# Side-chain replacements in a minibinder against a bacterial maleylpyruvate isomerase domain protein

The target was a bacterial protein containing a mycothiol-dependent maleylpyruvate isomerase metal-binding domain.

Target sequence: MSLERTWLLGTARAEREALGRTIQYMPNEAWEAPSASEGWRNRDIVAHLASGEVAAAAVMGGETSAEIEEFVKSLGNGPMSVDAFNDFAVRRRAEGSFRSVVGEWGKAADLFLARASSGPPEDWDGRRVPWVNGQMRISYMVQSRVMEWWFHGEDLRAGGELPARLEHPPIYCVNDLAVRLIPYSLGLAGLSYPGRSVRIELEAVGGGSWHYGLAPRETPDPKRKPDCVIEGRGYPFALVAGRRAPADYYLSEGVLQIGGDEDIGEAVLANLRAFA

Starting binder sequence: MSENEEAYRIVKQVPNEDLFEILEKGSTMTDEELKKLVREIAKKNGVPELSFKQARQVYKFLLQLKF

Predicted structure:
């Protein structure tokens, strides 16, 4: 179920270092320019990552996230949203020096990785830490940070006109997480397919093979043909999962293809998300 | 304690897979069925039996997160 510990920790360290180099090579003038994320400058992407890393490092160490607690308290009985938290976190860092924001991110990312790697191997799937969306296995915490670092790294690279990072390990982490979240993603859209299943077959960078039930905790019958098969390439699938590209475009171009029950396949792709 | 603080206190004690189940199944349930499901899942995870008000607050919190 979880990705293998030595492999995933190695992938995370490589992605931490790659993001650090992206930040180092960004043209200075790019930092204050608008980013691909509406309402954020490129420096605000790093502020968002810093907030996430501080929170992740804290919970990995058995602490609570002070910033999440402060945000929830500040809402009172008002509406809760992840976007509202992200804006809260970015605004708190907007007037500080950018150098301090980068330092905060790097220090917290290093602490997170140190804490993630320090426990006994049985903790990998057995230990959970409190997150905004419930108790999360530490293996999934690490995988989710790899996804955050790679995707936001891509946002920064585009904004700084740096080459895309087309590497199998981080993109596979994105796709594996997105596929695991399919029942949740469908539920958010008000869709339910109990007893139905999907097979996903992706080639090239980030590719893999998955076979999941479309409702939580359902294991597909291996003797029964999957209700839906989605085929294509790993990188385009990751961009759909990260909401950086529309599935309809890739379907019309034949880059992604649906076999079997097309209504199910379209619902899966339309609601696909790598982030919770 | 505010509604959000109370909901978050409960949510952070429950495995995220169980919360995902609430969101998936809740899309086809009546309010009464949903409140019962939330209470059962919280109790299974060591959270004291919730009032119907608390169960509603948890579900509202989850929907608003838009994971």
């Amino acid at each position: 179920m979880s990705l293998e510990r030595t492999w995933l920790l190695g992938t995370a360290r490589a992605e931490r270092e790659a993001l650090g180099r992206t930040i180092q090579y960004m043209p200075n003038e790019a930092w204050e320019a608008p980013s691909a994320s509406e309402g954020w400058r490129n420096r605000d992407i790093v502020a968002h990552l810093a907030s996430g890393e501080v929170a992740a490092a804290a919970v990995m160490g058995g602490e609570t996230s002070a910033e999440i607690e402060e945000f929830v308290k500040s809402l009172g009985n008002g509406p809760m949203s992840v976007d509202a938290f992200n804006d809260f976190a970015v605004r708190r860092r907007a007037e500080g020096s950018f150098r301090s924001v980068v330092g905060e991110w790097g220090k917290a990312a290093d602490l997170f990785l140190a804490r993630a790697s320090s426990g006994p191997p049985e903790d990998w799937d057995g230990r959970r830490v409190p997150w905004v969306n419930g108790q999360m296995r530490i293996s999934y915490m690490v995988q989710s940070r790899v996804m955050e670092w790679w995707f936001h790294g891509e946002d920064l690279r585009a904004g700084g006109e740096l080459p895309a990072r087309l590497e199998h390990p981080p993109i596979y982490c994105v796709n594996d997480l997105a596929v695991r979240l399919i029942p949740y993603s469908l539920g958010l859209a008000g869709l339910s397919y109990p007893g139905r299943s999907v097979r996903i077959e992706l080639e090239a960078v980030g590719g893999g093979s998955w076979h999941y039930g479309l409702a939580p905790r359902e294991t597909p019958d291996p003797k029964r043909k999957p209700d839906c098969v989605i085929e294509g390439r790993g990188y385009p699938f990751a961009l759909v999962a990260g909401r950086r590209a529309p599935a309809d475009y890739y379907l019309s171009e034949g880059v992604l293809q649906i076999g079997g029950d097309e209504d199910i396949g379209e619902a899966v792709l339309a609601n696909l998300r790598a982030f919770a | 304690m505010s509604e959000n603080e109370e909901a978050y206190r409960i949510v952070k004690q429950v495995p995220n897979e169980d919360l995902f189940e609430i969101l998936e199944k809740g899309s086809t349930m009546t309010d009464e069925e949903l409140k019962k499901l939330v209470r059962e899942i919280a109790k299974k995870n060591g959270v004291p039996e919730l009032s119907f008000k608390q169960a509603r607050q948890v579900y509202k919190f989850l929907l608003q997160l838009k994971f």

The site included a helix and loop spanning target residues I68 to V82, a strand-and-loop segment from R128 to R137, a helix from L181 to L188, and loops bearing S192, P216, R217 and R273. The 67-residue binder met it mainly through helices 1, 2 and 4. Every residue numbered above 67 belongs to the target, and all others named here belong to the binder.

All structures and binding effects were computed, and none was measured. Each mutant was built on and compared with the best design so far, called the reference.

## 1. Y8H, D18S and L65Q

Together, Y8H, D18S and L65Q were predicted to be very harmful, and the mutant had no reliable binding pose. In the reference, Y8 in helix 1 lay against target I68, E69 and V72, D18 in helix 2 formed a salt bridge with R217, and L65 in helix 4 rested on M80, V132 and N133. The replacements removed a charge and made two hydrophobic side chains more polar, and any of them could have been responsible.

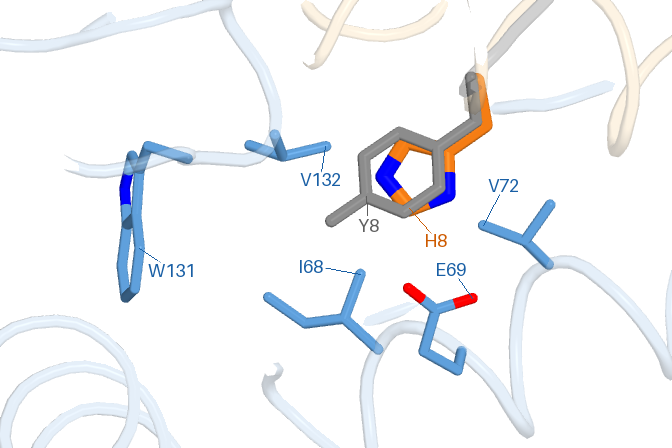
Y8H overlaid on the reference pose near I68, E69 and V72, with the old side chain in gray, the new one in orange and target residues in blue. The close-ups each come from a single predicted structure, whose polar contacts are dashed; only those that persist from model to model count as bonds in the text.

## 2. E17K and E21M

The helix 2 pair E17K and E21M was expected to hurt binding severely. E17 had formed salt bridges with target R128 and R137, and E21 with R217. K17 only grazed R217, while M21 packed against it without offering a countercharge. Losing both acids beside these arginines probably outweighed the packing gained elsewhere.

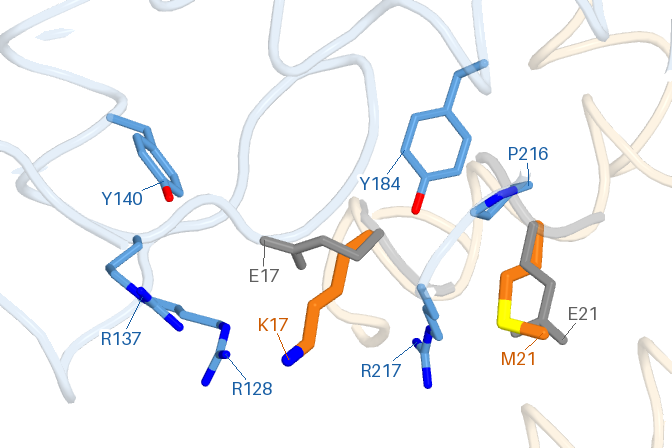
E17K and E21M beside target R128, R137 and R217.

## 3. E17T

On its own, E17T was predicted to be harmful. The short, neutral threonine lost the salt bridges to R128 and R137 and hardly reached R217. Further along the binder, E24 lost its hydrogen bond to S192. This suggested that the acid at position 17 was useful in itself, since removing it carried a cost even when no positive charge was introduced.

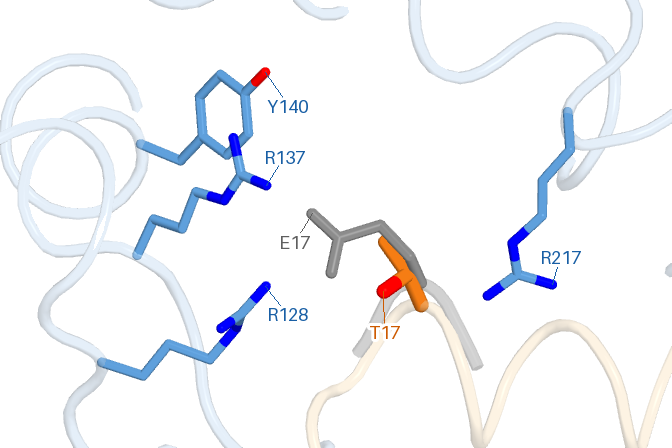
E17T with target R128, R137, Y140 and R217.

## 4. Q13R, L19K and Q64N

Combining Q13R, L19K and Q64N was expected to hurt greatly, and no dependable pose emerged. Q13 and L19 had only skimmed the target around N133 to Q135, whereas Q64 in helix 4 had packed on M80 and hydrogen-bonded to its backbone. The shorter asparagine may have fallen short of that bond, or lysine may have disturbed the binder's fold by displacing a leucine. These effects could not be separated.

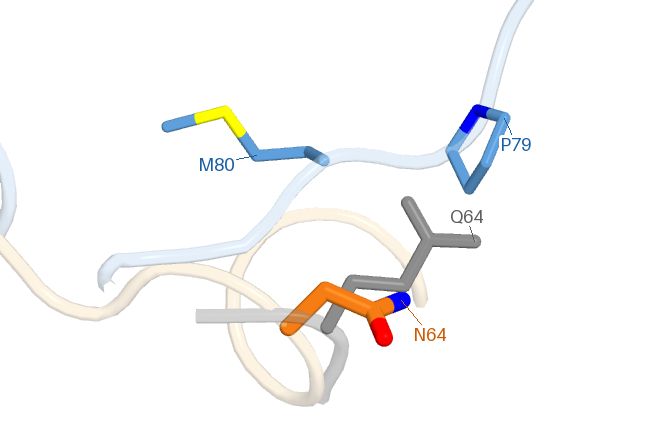
Q64N overlaid on the reference pose beside target P79 and M80.

## 5. E17R, L23F and L65G

The mutant carrying E17R, L23F and L65G was predicted to be very harmful to binding and could not be placed with confidence. Arginine reversed the charge facing target R128 and R137, phenylalanine added bulk where L23 had met Y184 and L188, and glycine removed the side chain that had lain on M80, V132 and N133. Each was a plausible liability.

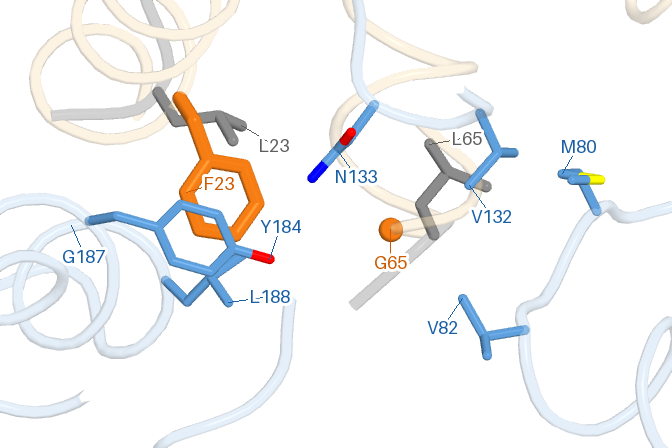
L65G and L23F overlaid on the reference pose near target M80, V132, Y184 and L188.

## 6. E17K, E24G and L65A

E17K, E24G and L65A were jointly expected to hurt. K17 gave up the salt bridges and sat near the like charge of target R217. G24 lost the hydrogen bond to S192 and most of the contact with P216, and A65 reached M80 but no longer V132 or N133. The penalty was smaller than in mutant 2, which also carried E17K, possibly because E21 remained.

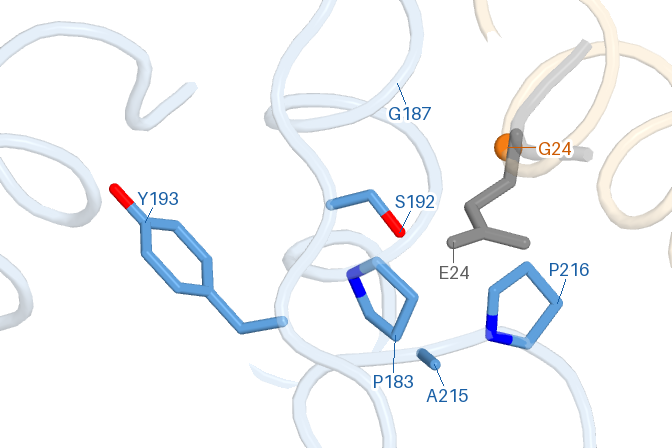
E24G near target P183, G187, S192 and P216.

## 7. E24K

The single replacement E24K, in helix 2, was predicted to be highly harmful. Lysine packed on target P183, Y184 and P216 but lost the glutamate's hydrogen bond to S192, and F20 slipped off L181. A positive charge may have been poorly suited to a surface so close to R217, although no direct repulsion was seen.

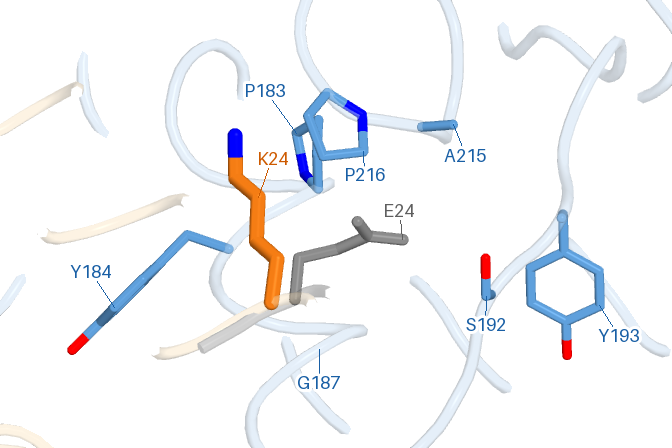
E24K with target P183, Y184, S192 and P216.

## 8. T28R

T28R was expected to help, and the mutant became the reference. In the loop after helix 2, threonine had scarcely reached target S192, whereas the longer arginine packed against it. E24 gained contact with G187 but lost its bond to S192, and S27 left G190. The added reach may have accounted for the benefit, though these mixed changes explained it only partly.

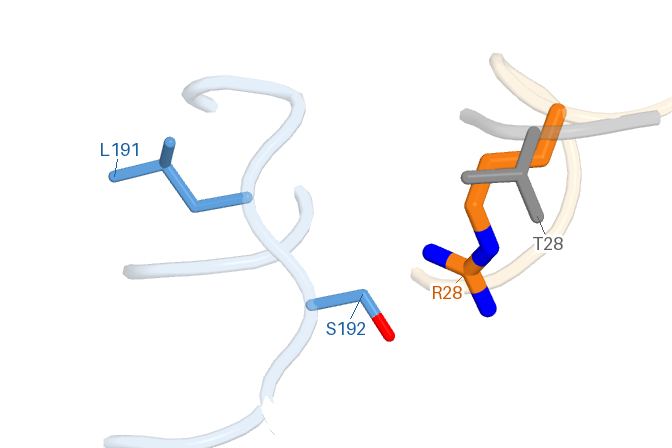
T28R beside target L191 and S192.

## 9. V11D

Making V11D in helix 1 was predicted to be very harmful, leaving no credible pose. Valine had made only glancing contact with the target from V132 to Q135. Aspartate would probably have been stripped of water there without finding a countercharge, or might have destabilized the binder itself. A lightly contacting position was therefore not necessarily free to vary.

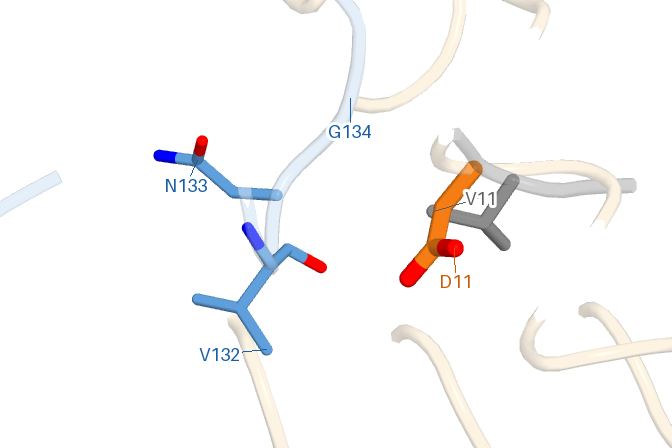
V11D overlaid on the reference pose beside target V132, N133 and G134.

## 10. K66M

K66M, at the end of helix 4, was predicted to be harmless but brought no clear gain, so it was not retained. Methionine kept the backbone hydrogen bond to target R273 and added packing on L188. Its neighbor F67, however, lost contact with R273 and A276, which may have offset the addition.

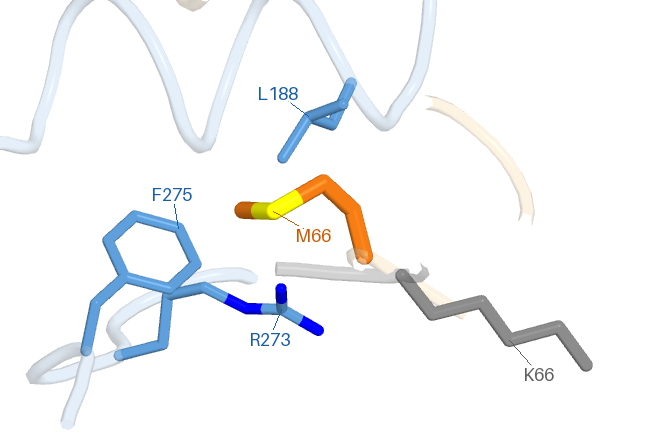
K66M with target L188, R273 and F275.

## 11. E6T, K12T and E24Y

Introduced together, E6T, K12T and E24Y were predicted to be helpful, and all three entered the reference. Position 6 made no lasting target contact with either side chain. T12 gave up the lysine's salt bridge with E69 but packed on P130 and kept the backbone hydrogen bond to Q135.

Where E24 had touched G187 and P216, Y24 also covered P183 and A215 and restored a hydrogen bond to S192. An aromatic ring with a polar tip seemed well matched to this shallow surface of proline, glycine and alanine bordered by a serine, although its contribution was not isolated.

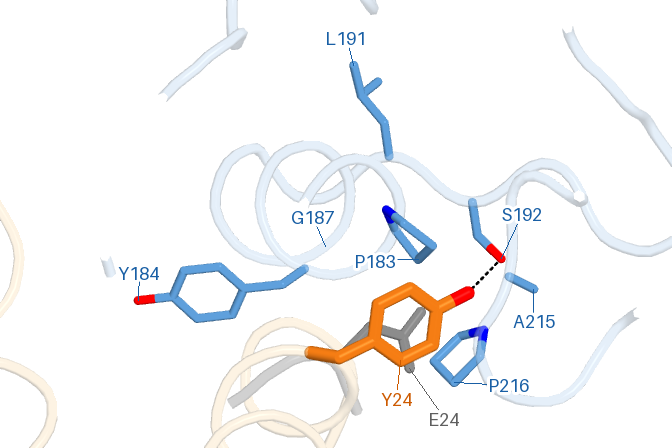
E24Y with target P183, G187, S192, A215 and P216.

## 12. F61W and K66M

The helix 4 replacements F61W and K66M were expected to help, and both were carried into a new reference. F61 had packed only on target M80. The larger tryptophan spanned V72, M80 and V132 and hydrogen-bonded to the V132 backbone, which a phenylalanine side chain cannot do. M66 kept the lysine's contact with L188, packed on R273 and formed a backbone hydrogen bond to it. Since K66M alone had been neutral, W61 was the likelier source of the gain, but that test had used an earlier reference.

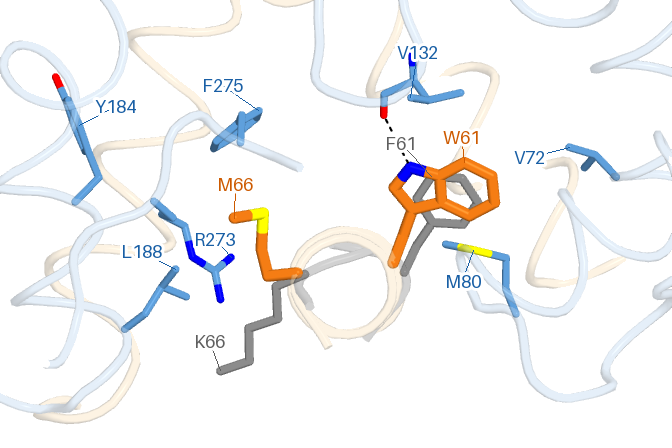
F61W and K66M with target V72, M80, V132, L188 and R273.

## 13. E3L, N4L and Y24E

E3L and N4L, combined with the reversion Y24E, were expected to hurt badly, and the pose became uncertain. At the start of helix 1, E3 had contacted target N77, and N4 had packed on L75 and hydrogen-bonded to the backbones of G76 and G78. Leucine could not supply such side-chain bonds, and glutamate at position 24 removed the ring that had covered P183 and A215. Either loss may have contributed.

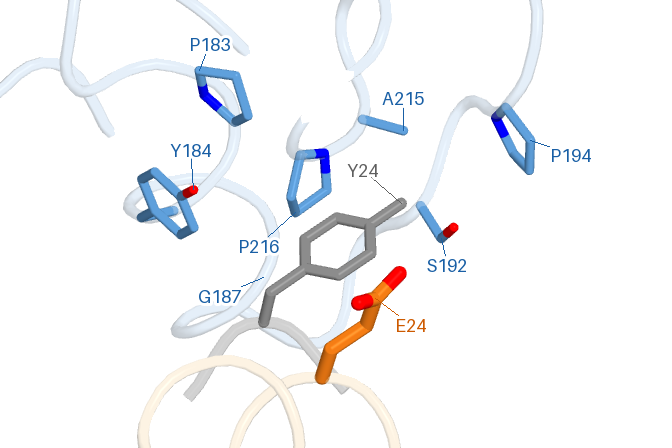
Y24E near target P183, G187, S192 and P216.

## 14. E3I, P15E and E17R

The set E3I, P15E and E17R was predicted to be harmful. I3 preserved the packing and backbone hydrogen bond with target N77. In the loop before helix 2, E15 kept the proline's contact with R128 and added a salt bridge. R17, however, lost the glutamate's bridges and lay near the like charges of R137 and R217. The new acid apparently did not compensate for the charge reversal.

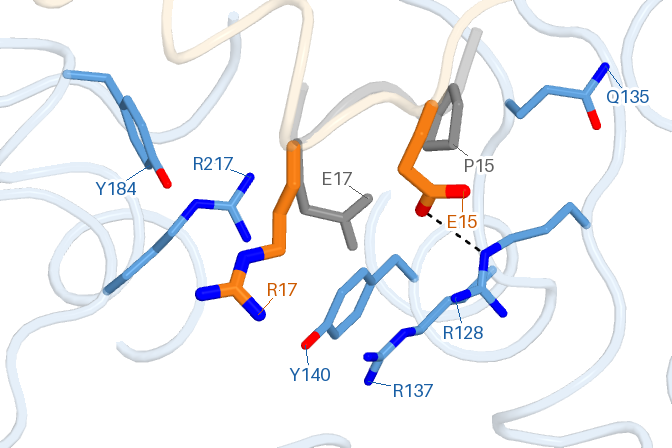
E17R and P15E among target R128, R137 and R217.

## 15. F20A, Y24R and M66K

F20A, Y24R and M66K were together expected to hurt a great deal. F20 in helix 2 had rested on target N133, L181 and Y184, while alanine reached only Y184 and P216. R24 still hydrogen-bonded to S192 but left P183 and G187, and K66 only brushed L188 and R273. The combined loss of nonpolar packing was a likely cause, and the bond to S192 was not enough to prevent the decline.

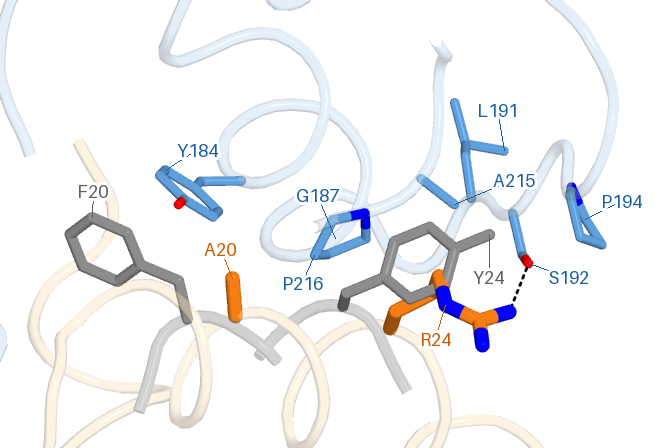
Y24R and F20A near target Y184, G187, S192 and P216.

## 16. E3K and Q13K

The helix 1 replacements E3K and Q13K were predicted to be harmless, with no clear benefit, and the reference stood. K3 kept the packing and hydrogen bond with target N77, and K13, like the glutamine, barely met Q135. The bond at position 3 came from the binder's backbone, which probably explained why a charge reversal was tolerated.

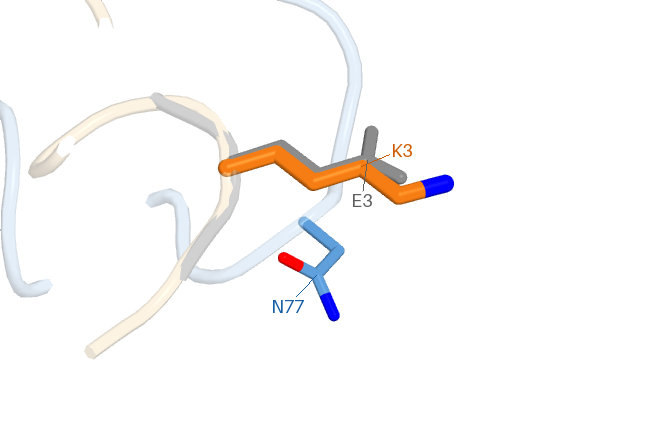
E3K beside target N77.

## 17. E21N

E21N alone was predicted to be strongly harmful. The shorter, neutral asparagine lost the salt bridge with target R217 and only skirted Y184 and P216. In helix 4, W61 lost its packing on V132 and M66 its bond to R273. As in mutant 2, the result suggested that an acid at position 21 helped to seat the binder.

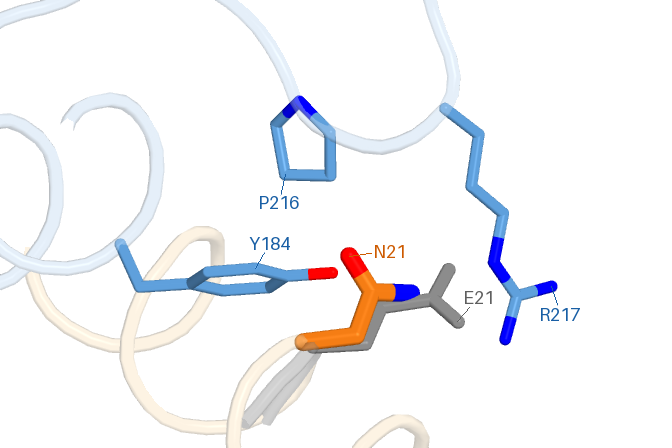
E21N with target Y184, P216 and R217.

## The resulting design and the target's preferences

The best design was mutant 12, which carried E6T, K12T, E24Y, T28R, F61W and K66M. It was predicted to bind far better than the starting design, with a confidently modelled interface.

Final binder sequence: MSENETAYRIVTQVPNEDLFEILYKGSRMTDEELKKLVREIAKKNGVPELSFKQARQVYKWLLQLMF

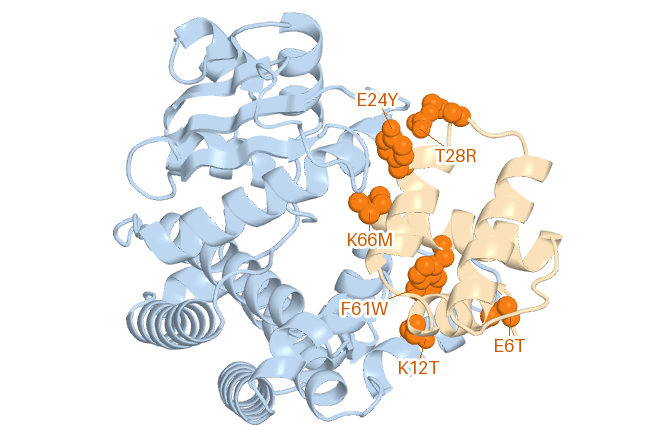
The final complex, with the target in pale blue, the binder in pale orange and the side chains that differ from the start as orange spheres.

The predictions favored acids on binder helix 2 facing the target's arginines, with E17 opposite R128 and R137, and E21 opposite R217. They also favored a small hydrophobic residue at position 11 and a long side chain at 28, where arginine reached S192. Each of these preferences was supported by a single replacement.

Evidence from combined replacements was less direct. It favored large aromatics on the nonpolar patches: Y24 over P183 to P216, W61 between V72, M80 and V132, F20 on L181 and Y184, and Y8 on I68 and V72. It was also consistent with keeping D18 opposite R217, leucines at 23 and 65, and the hydrogen-bonding amides N4 and Q64. Positions 3 and 13 tolerated lysine, and position 66 accepted lysine or methionine.

The changes to avoid, according to the predictions, were removing the negative charge at 17 or 21, placing a basic residue at 24, introducing aspartate at 11 and, less certainly, shrinking the hydrophobic side chains at 20 and 65.